# A nanobody against a heme-binding protein

A phenylalanine on a helix of the target, a heme-binding protein, lay at the heart of the site covered by this nanobody. Other nonpolar side chains surrounded it, with polar and acidic residues along the border. All structures and outcomes described here were predicted by computation, and none was tested experimentally.

Target sequence: MATLNLAEAEAILGGSKAKMVELGVKMSISVVDPRGDLITMCKMDGAPWRPPAVSRAKAVASASFEVASGALTDNSQAPIFRAFMAMEGGHMIPGQGALPVFRDGEIIGAVGGSGGTAQEDEDCARAGIEAAGFSASR

Starting nanobody: EVQLVESGGGLVQPGRSLTLSCAASGFTVRDYAMGWYRQAPGKQRELVAAIASRLIYYADSVKGRFTISRDNAKNSIYLQMNSLRPEDTALYYCAATEIPGTELITYWGQGTQVTVSS

A model of the two together, with the target as the first chain:
């Protein structure tokens, strides 16, 4: 099955930016493929410095485990999850703000936000996924 | 009820191979972080290999010699152990932790003994 392409990732980014405008927040949004490789990202003017890296790291967590990155907060304490996070060298953050992207029940990527509240980050990711016609749940 | 049943252990000579199996029931292995741990006498239990969704981890001591795999249709994971060494002698456990989970519960099998000796 084909994963997210650039055009689809840009459509997701557009929907997330529209939600950022609606919420009045300045954030970074990252779109990754199922392996966690970055497809595209944006940093809104005035977004805090660290959100680009954090948005990508949350998206990597969602892509890797195929769940919302916020759902991994407690799991991050388990030895197996610590091993996976150490293997990724700090490029995986199991905190709220990212969601997986599914097409017909198959993982095709993930979207992560950072720079708002944790819920605002996730809401912007969800809005982008839905605007592009995809699902954030299997 | 969650159950993990290991099999495939035994006594083998150094340099030989074994395949361990772990059959799971009461949950779907795809939805769990699955791992193989080992514990030698007098030592702490250590994570040897793990598989979760699309990620695979190996401890440095076994990388290149051991391969973890998952068969979702059989609801099982496996550990292919090649080029076995006396230092691999241990009780090997299958373990599972839910993805996502709100509790830090790890489920354990009873273990299968692997002995590597001349």
């Amino acid at each position: 099955m084909a994963t997210l392409n650039l055009a689809e990732a840009e459509a997701i980014l557009g929907g997330s930016k529209a939600k950022m405008v609606e919420l009045g927040v300045k954030m970074s949004i990252s779109v990754v493929d199922p392996r966690g490789d970055l497809i595209t990202m944006c940093k809104m003017d005035g977004a805090p410095w660290r959100p680009p890296a954090v948005s990508r790291a949350k998206a990597v967590a969602s892509a890797s485990f195929e769940v919302a990155s916020g759902a991994l907060t407690d799991n991050s304490q388990a030895p197996i999850f610590r091993a996976f996070m150490a293997m990724e060298g700090g490029h995986m953050i199991p905190g709220q703000g990212a969601l997986p992207v599914f097409r017909d029940g198959e993982i095709i990527g993930a979207v992560g936000g950072s720079g708002g509240t944790a819920q605002e980050d996730e809401d912007c990711a969800r809005a982008g996924i839905e605007a592009a016609g995809f699902s954030a749940s299997r | 009820e969650v159950q993990l049943v290991e099999s495939g252990g035994g006594l083998v000579q150094p340099g030989r191979s074994l395949t361990l199996s772990c059959a799971a029931s009461g949950f779907t292995v795809r939805d769990y972080a699955m791992g193989w741990y080992r514990q030698a006498p007098g030592k702490q239990r250590e994570l040897v290999a793990a598989i979760a969704s699309r990620l695979i981890y190996y401890a440095d001591s076994v990388k290149g010699r051991f391969t973890i795999s998952r068969d979702n249709a059989k609801n099982s994971i496996y550990l292919q152990m090649n080029s076995l060494r006396p230092e691999d002698t241990a009780l090997y456990y299958c373990a599972a932790t839910e993805i996502p989970g709100t509790e830090l519960i790890t489920y354990w099998g009873q273990g299968t003994q692997v002995t590597v000796s001349s």

Numbering runs sequentially along each chain and follows no antibody convention. Each variant was made from the best design so far, called the template, and compared with it.

## The margins of CDR2 and CDR3

The first substitution, Ile56Lys, replaced a CDR2 residue that only grazed the target's central phenylalanine, Phe84, and nearby Met87. When it was introduced, the predicted complex was about as tight as before. Lysine remained just as peripheral, which probably explained why its charge was tolerated. The starting design stayed as the template.

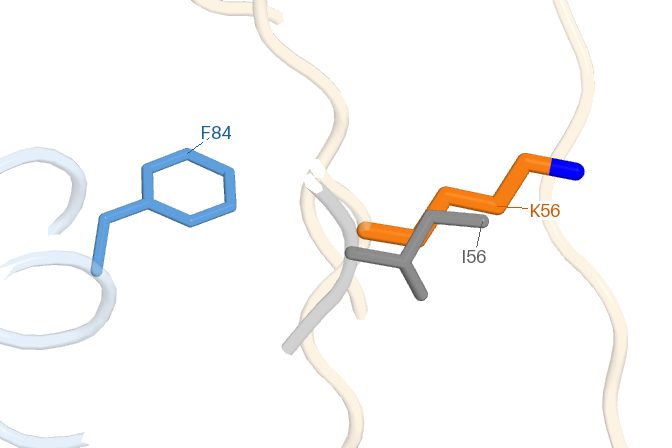
Ile56Lys is shown beside target Phe84, with the old side chain gray, the new one orange and the target blue. Here and below, any dashes link polar atoms that lie close in one sampled model; the text follows the consensus of the predictions, so the two can differ.

Leu104Gln altered a CDR3 leucine that rested against target Asp74, Asn75 and Gln77. Bearing this substitution, the nanobody was predicted to bind with essentially unchanged strength. Glutamine still met Asp74 and Asn75, suggesting that this polar edge did not require a hydrophobic partner. It was not carried forward.

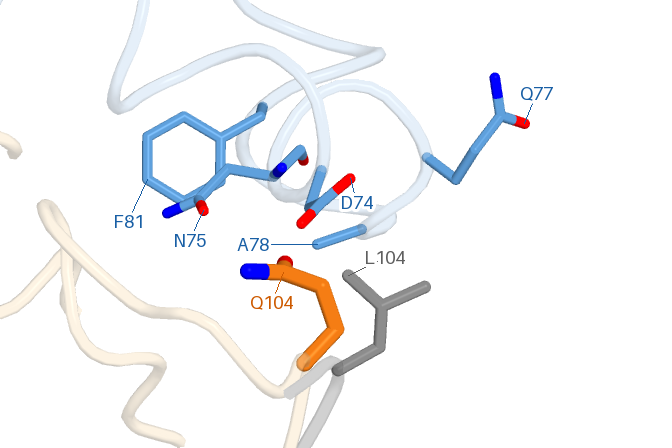
Leu104Gln is shown with target Asp74, Asn75, Gln77, Ala78 and Phe81.

## Around the nonpolar patch and its border

Gly35Lys/Leu55Pro changed a CDR1 glycine that brushed target Ile80 and a CDR2 leucine that lay against target Ser64, Phe65 and Phe84. Modelled with the target, this variant seemed a far weaker binder and was set aside. No reliable arrangement of the complex emerged. Lysine may have crowded the interface, or proline may have distorted CDR2, but their effects could not be separated.

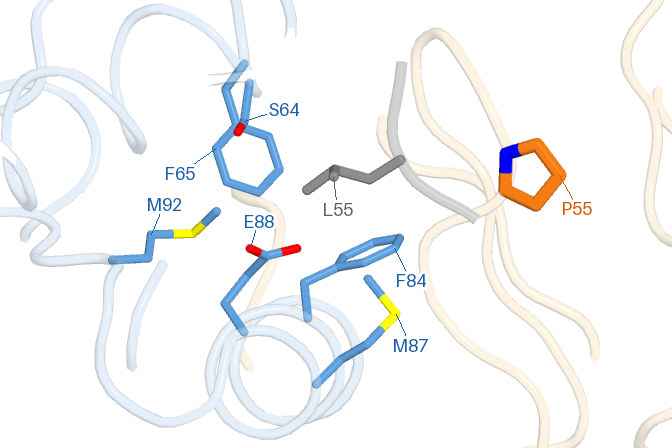
Leu55Pro is shown near target Ser64, Phe65 and Phe84, with the variant laid onto the template's pose.

Thr102Asn exchanged a CDR3 residue that scarcely reached target Asp74. With asparagine included, the binder was expected to track the template closely. The new side chain made equally little contact, as seemed reasonable for a swap of small polar residues at the rim. The template was kept.

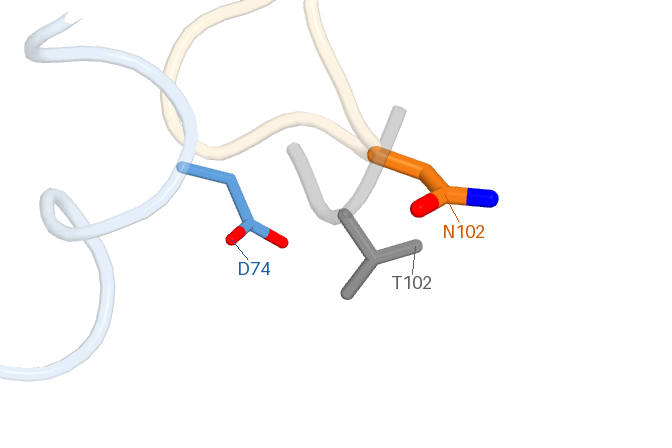
Thr102Asn is shown beside target Asp74.

Tyr57Asn removed a CDR2 ring that covered target Ala83, Phe84 and Met87. Predicted binding was worse than that of the template, which was retained. The variant could not be placed confidently, but a short polar amide was probably a poor replacement for a broad ring on this nonpolar stretch of helix.

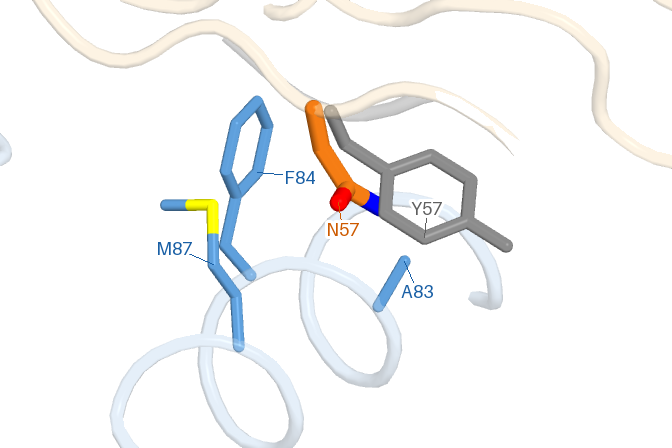
Tyr57Asn is shown with target Ala83, Phe84 and Met87.

## The alanines of CDR1 and CDR2

Ala33Ile enlarged a CDR1 side chain that touched target Ile80 and Phe81. When it was introduced, the modelled complex was far weaker, and alanine stayed. There was no dependable binding geometry to inspect. Although isoleucine matched the nonpolar surroundings, its branched side chain may not have fitted where a methyl group did.

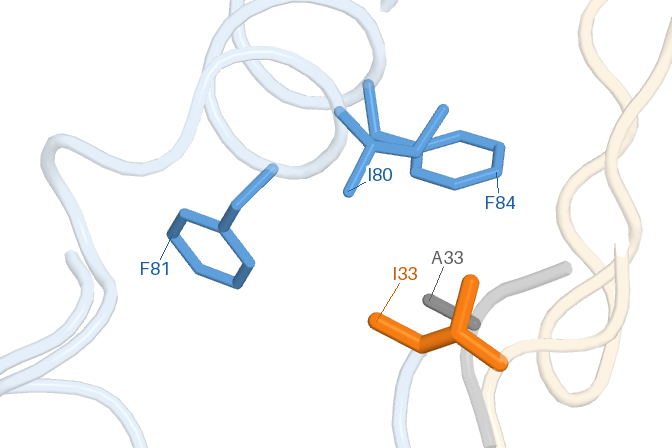
Ala33Ile is shown with target Ile80, Phe81 and Phe84.

Ala52Leu added bulk in CDR2, where alanine sat against target Phe65 and Phe84. Bearing leucine, the nanobody was predicted to bind less strongly, so the template stood. Its position on the target was uncertain. A plausible reading was that alanine let the loop approach the aromatic rings more closely than leucine could.

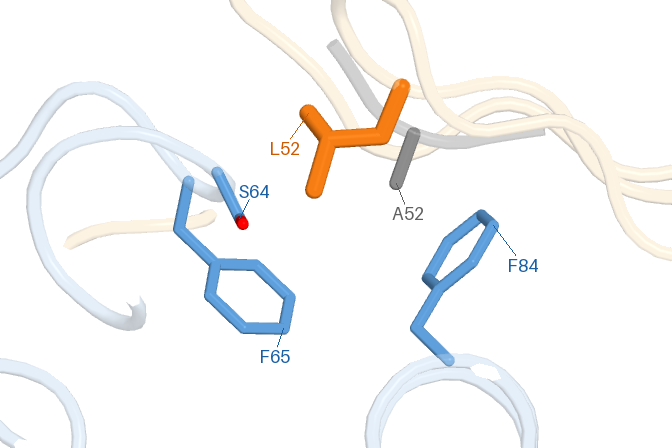
Ala52Leu is shown with target Ser64, Phe65 and Phe84.

## CDR2 along the target's helices

Ser53Leu replaced a CDR2 serine that touched target Phe65 and formed hydrogen bonds to target Glu66 and the backbone of Ser64. In the modelled complex, this variant appeared a far stronger binder, and it became the template. Leucine gave up those hydrogen bonds and lay against Phe65 and Glu66. Meanwhile, binder Arg54 gained a salt bridge to Glu66 and a hydrogen bond to the backbone of target Ala63. Fuller nonpolar packing, together with a better engaged arginine, probably outweighed the loss of the hydroxyl.

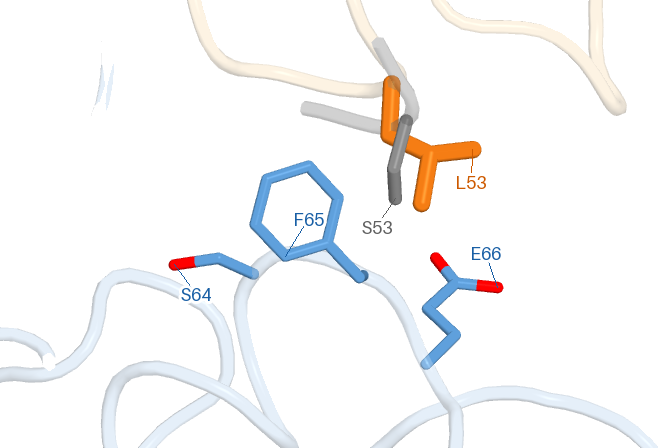
Ser53Leu is shown with target Ser64, Phe65 and Glu66.

On this template, Tyr57Glu put an acid in place of the ring spanning target Ala83, Phe84 and Met87. With glutamate included, the binder was expected to fall far short of the template, and tyrosine was retained. Glutamate still reached Phe84 and Met87 but not Ala83, and framework Leu47 lost touch with target Ile80. Holding a charge against nonpolar residues likely cost hydration with little in return.

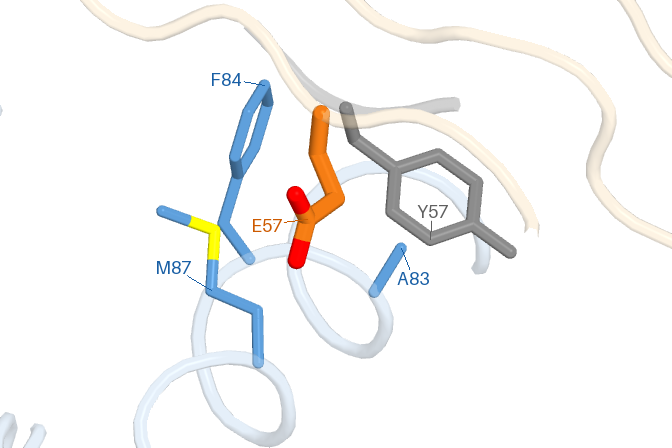
Tyr57Glu is shown with target Ala83, Phe84 and Met87.

Leu53Phe exchanged the leucine lying against target Phe65 and Glu66 for an aromatic residue. Computed binding was about equal to that of the template, so leucine remained. Phenylalanine kept the same partners, although binder Arg54 lost its hydrogen bonds to the target backbone. Either sizeable hydrophobic side chain apparently served here.

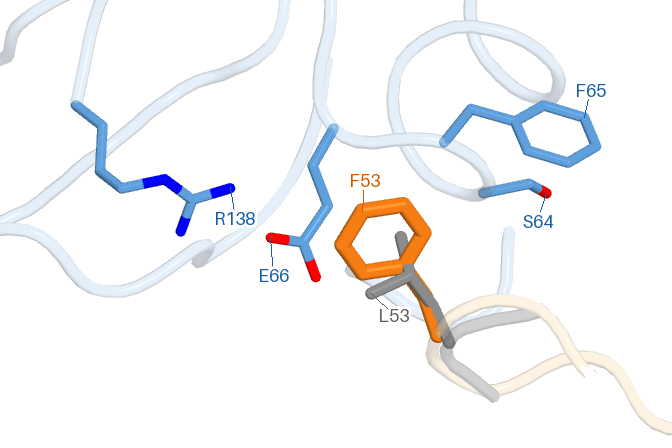
Leu53Phe is shown with target Ser64, Phe65, Glu66 and Arg138.

## Main-chain and side-chain contacts in the loops

Glu98Val changed a CDR3 residue whose backbone formed a hydrogen bond with target Asn75. When valine was introduced, the predicted complex was far weaker, and the variant was dropped. No trustworthy structure resulted, and the original contact did not explain the loss, since it involved only the main chain. Glutamate may have supported a loop shape that β-branched valine disfavored.

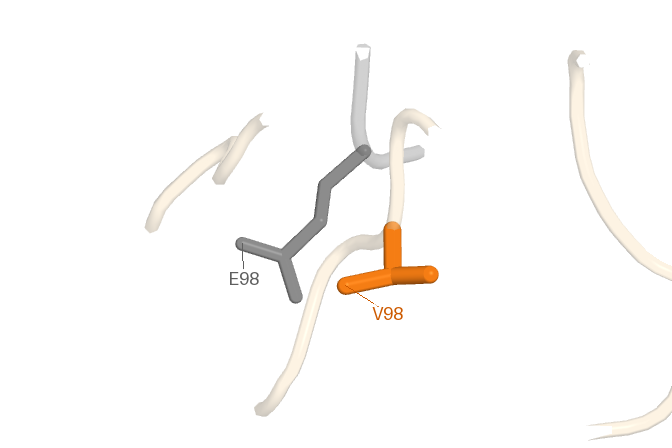
Glu98Val is shown with no target residue near enough to be drawn.

Leu55Gly removed the CDR2 side chain nestled against target Ser64, Phe65 and Phe84. Bearing this substitution, the nanobody was predicted to bind much less strongly, and leucine was kept. Glycine only skimmed target Met87, and the binder shifted, with its Ala33 leaving target Phe81 and meeting Phe84. Leucine therefore seemed to anchor the loop on the aromatic patch.

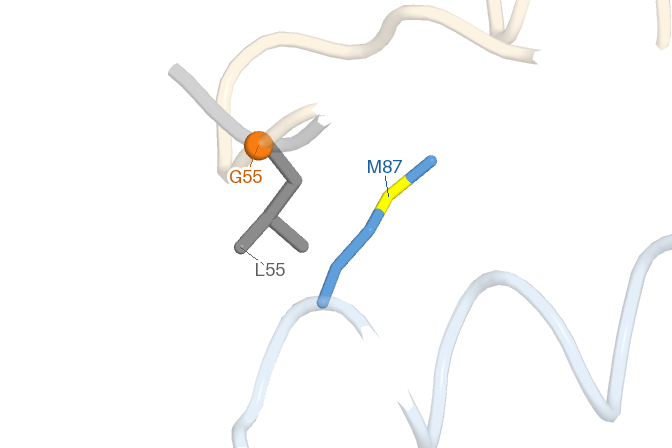
Leu55Gly is shown near target Met87, with the old binder laid onto the new pose.

## CDR3 and the polar edge

Pro100Gly replaced a CDR3 proline that leaned on target Ala71. With glycine included, the binder was expected to outbind the template, and it took over that role. The glycine backbone formed a hydrogen bond to target Asn75, while binder Gly101 lost its own. Binder Ile99 gained contact with target Val67, and binder Leu104 with target Ala78, though some packing elsewhere was lost. A freer backbone probably let the loop settle more comfortably.

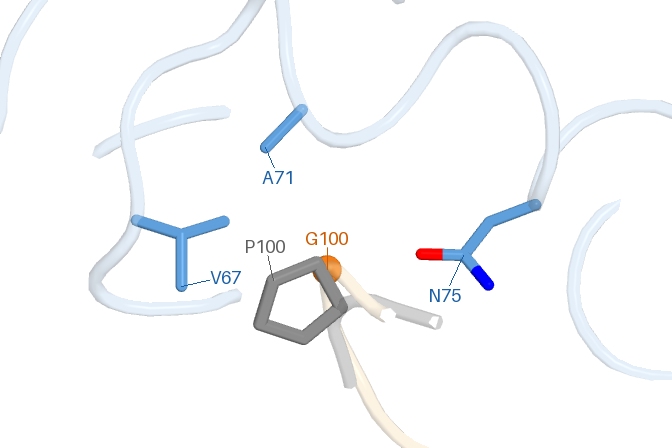
Pro100Gly is shown with target Val67, Ala71 and Asn75.

Thr97Ile/Leu104Ser changed a CDR3 threonine that touched target Phe81 and the leucine that now rested on target Gln77 and Ala78. Predicted binding was better than that of the template, and both substitutions were carried forward. Isoleucine stayed against Phe81, while serine formed hydrogen bonds to target Asn75 and the backbone of Asp74. The backbone of binder Glu103 also bonded to Asp74. Each new side chain seemed to match the polarity of its surroundings, but neither could be credited alone.

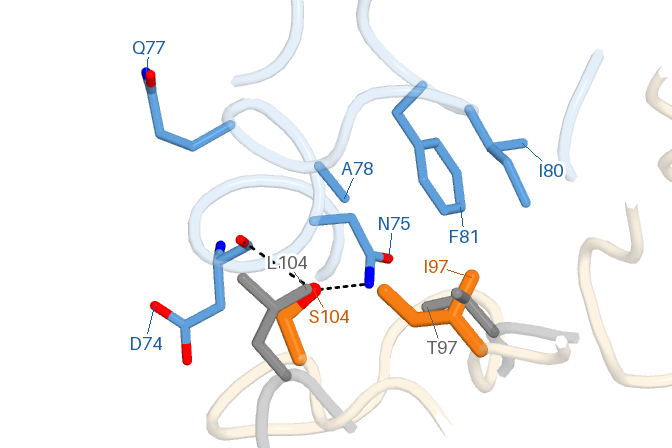
Thr97Ile/Leu104Ser is shown with target Asp74, Asn75, Gln77, Ala78, Ile80 and Phe81.

Tyr57Trp/Gly100Lys enlarged the CDR2 ring over target Ala83, Phe84 and Met87, and replaced the glycine bonded to target Asn75. Modelled in the complex, this variant seemed a weaker binder and was not adopted. Tryptophan kept the partners of tyrosine, and lysine met target Val67. Neighboring backbone groups took over the bonding to Asn75, while binder Glu103 and Ser104 each lost an interaction with target Asp74. A rearranged CDR3 may have been responsible, although a cost from the larger ring could not be excluded.

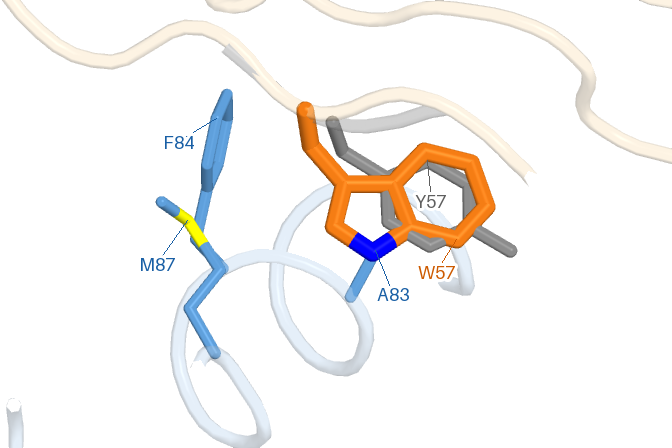
Tyr57Trp is shown with target Ala83, Phe84 and Met87.

## The interface as a whole

The best design carried Ser53Leu/Thr97Ile/Pro100Gly/Leu104Ser. It was predicted to bind far better than the starting nanobody, and its interface was modelled with confidence.

Final nanobody: EVQLVESGGGLVQPGRSLTLSCAASGFTVRDYAMGWYRQAPGKQRELVAAIALRLIYYADSVKGRFTISRDNAKNSIYLQMNSLRPEDTALYYCAAIEIGGTESITYWGQGTQVTVSS

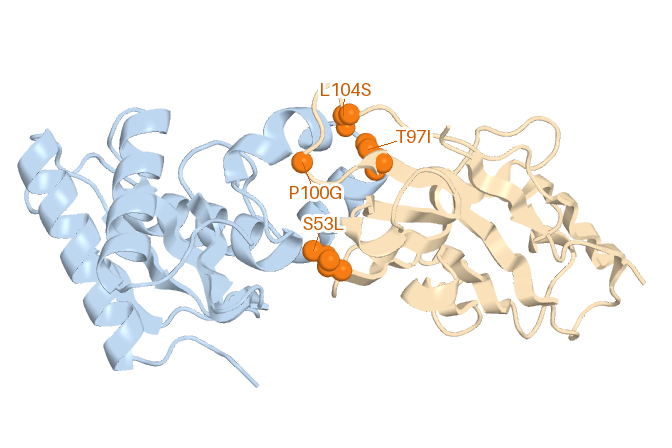
The final complex is shown with the target pale blue, the binder pale orange and the side chains that differ from the start as orange spheres.

The predictions favored a binder that covered target Phe65, Ile80, Phe81 and Phe84 with closely fitted nonpolar side chains. CDR2 carried much of this surface, with leucine or phenylalanine at position 53, leucine at 55 and tyrosine at 57, while its Arg54 paired with target Glu66. Binder positions 33 and 52 did better with alanine than with the larger residues tried.

In CDR3, the predictions favored glutamate at 98, glycine at 100 and, as a pair, isoleucine at 97 with serine at 104. This combination offered nonpolar contact to target Phe81 and hydrogen bonds to target Asp74 and Asn75. The changes to avoid, according to the models, were added bulk at the two alanines, loss of the side chain at 55, a small polar or acidic residue at 57, and valine at 98.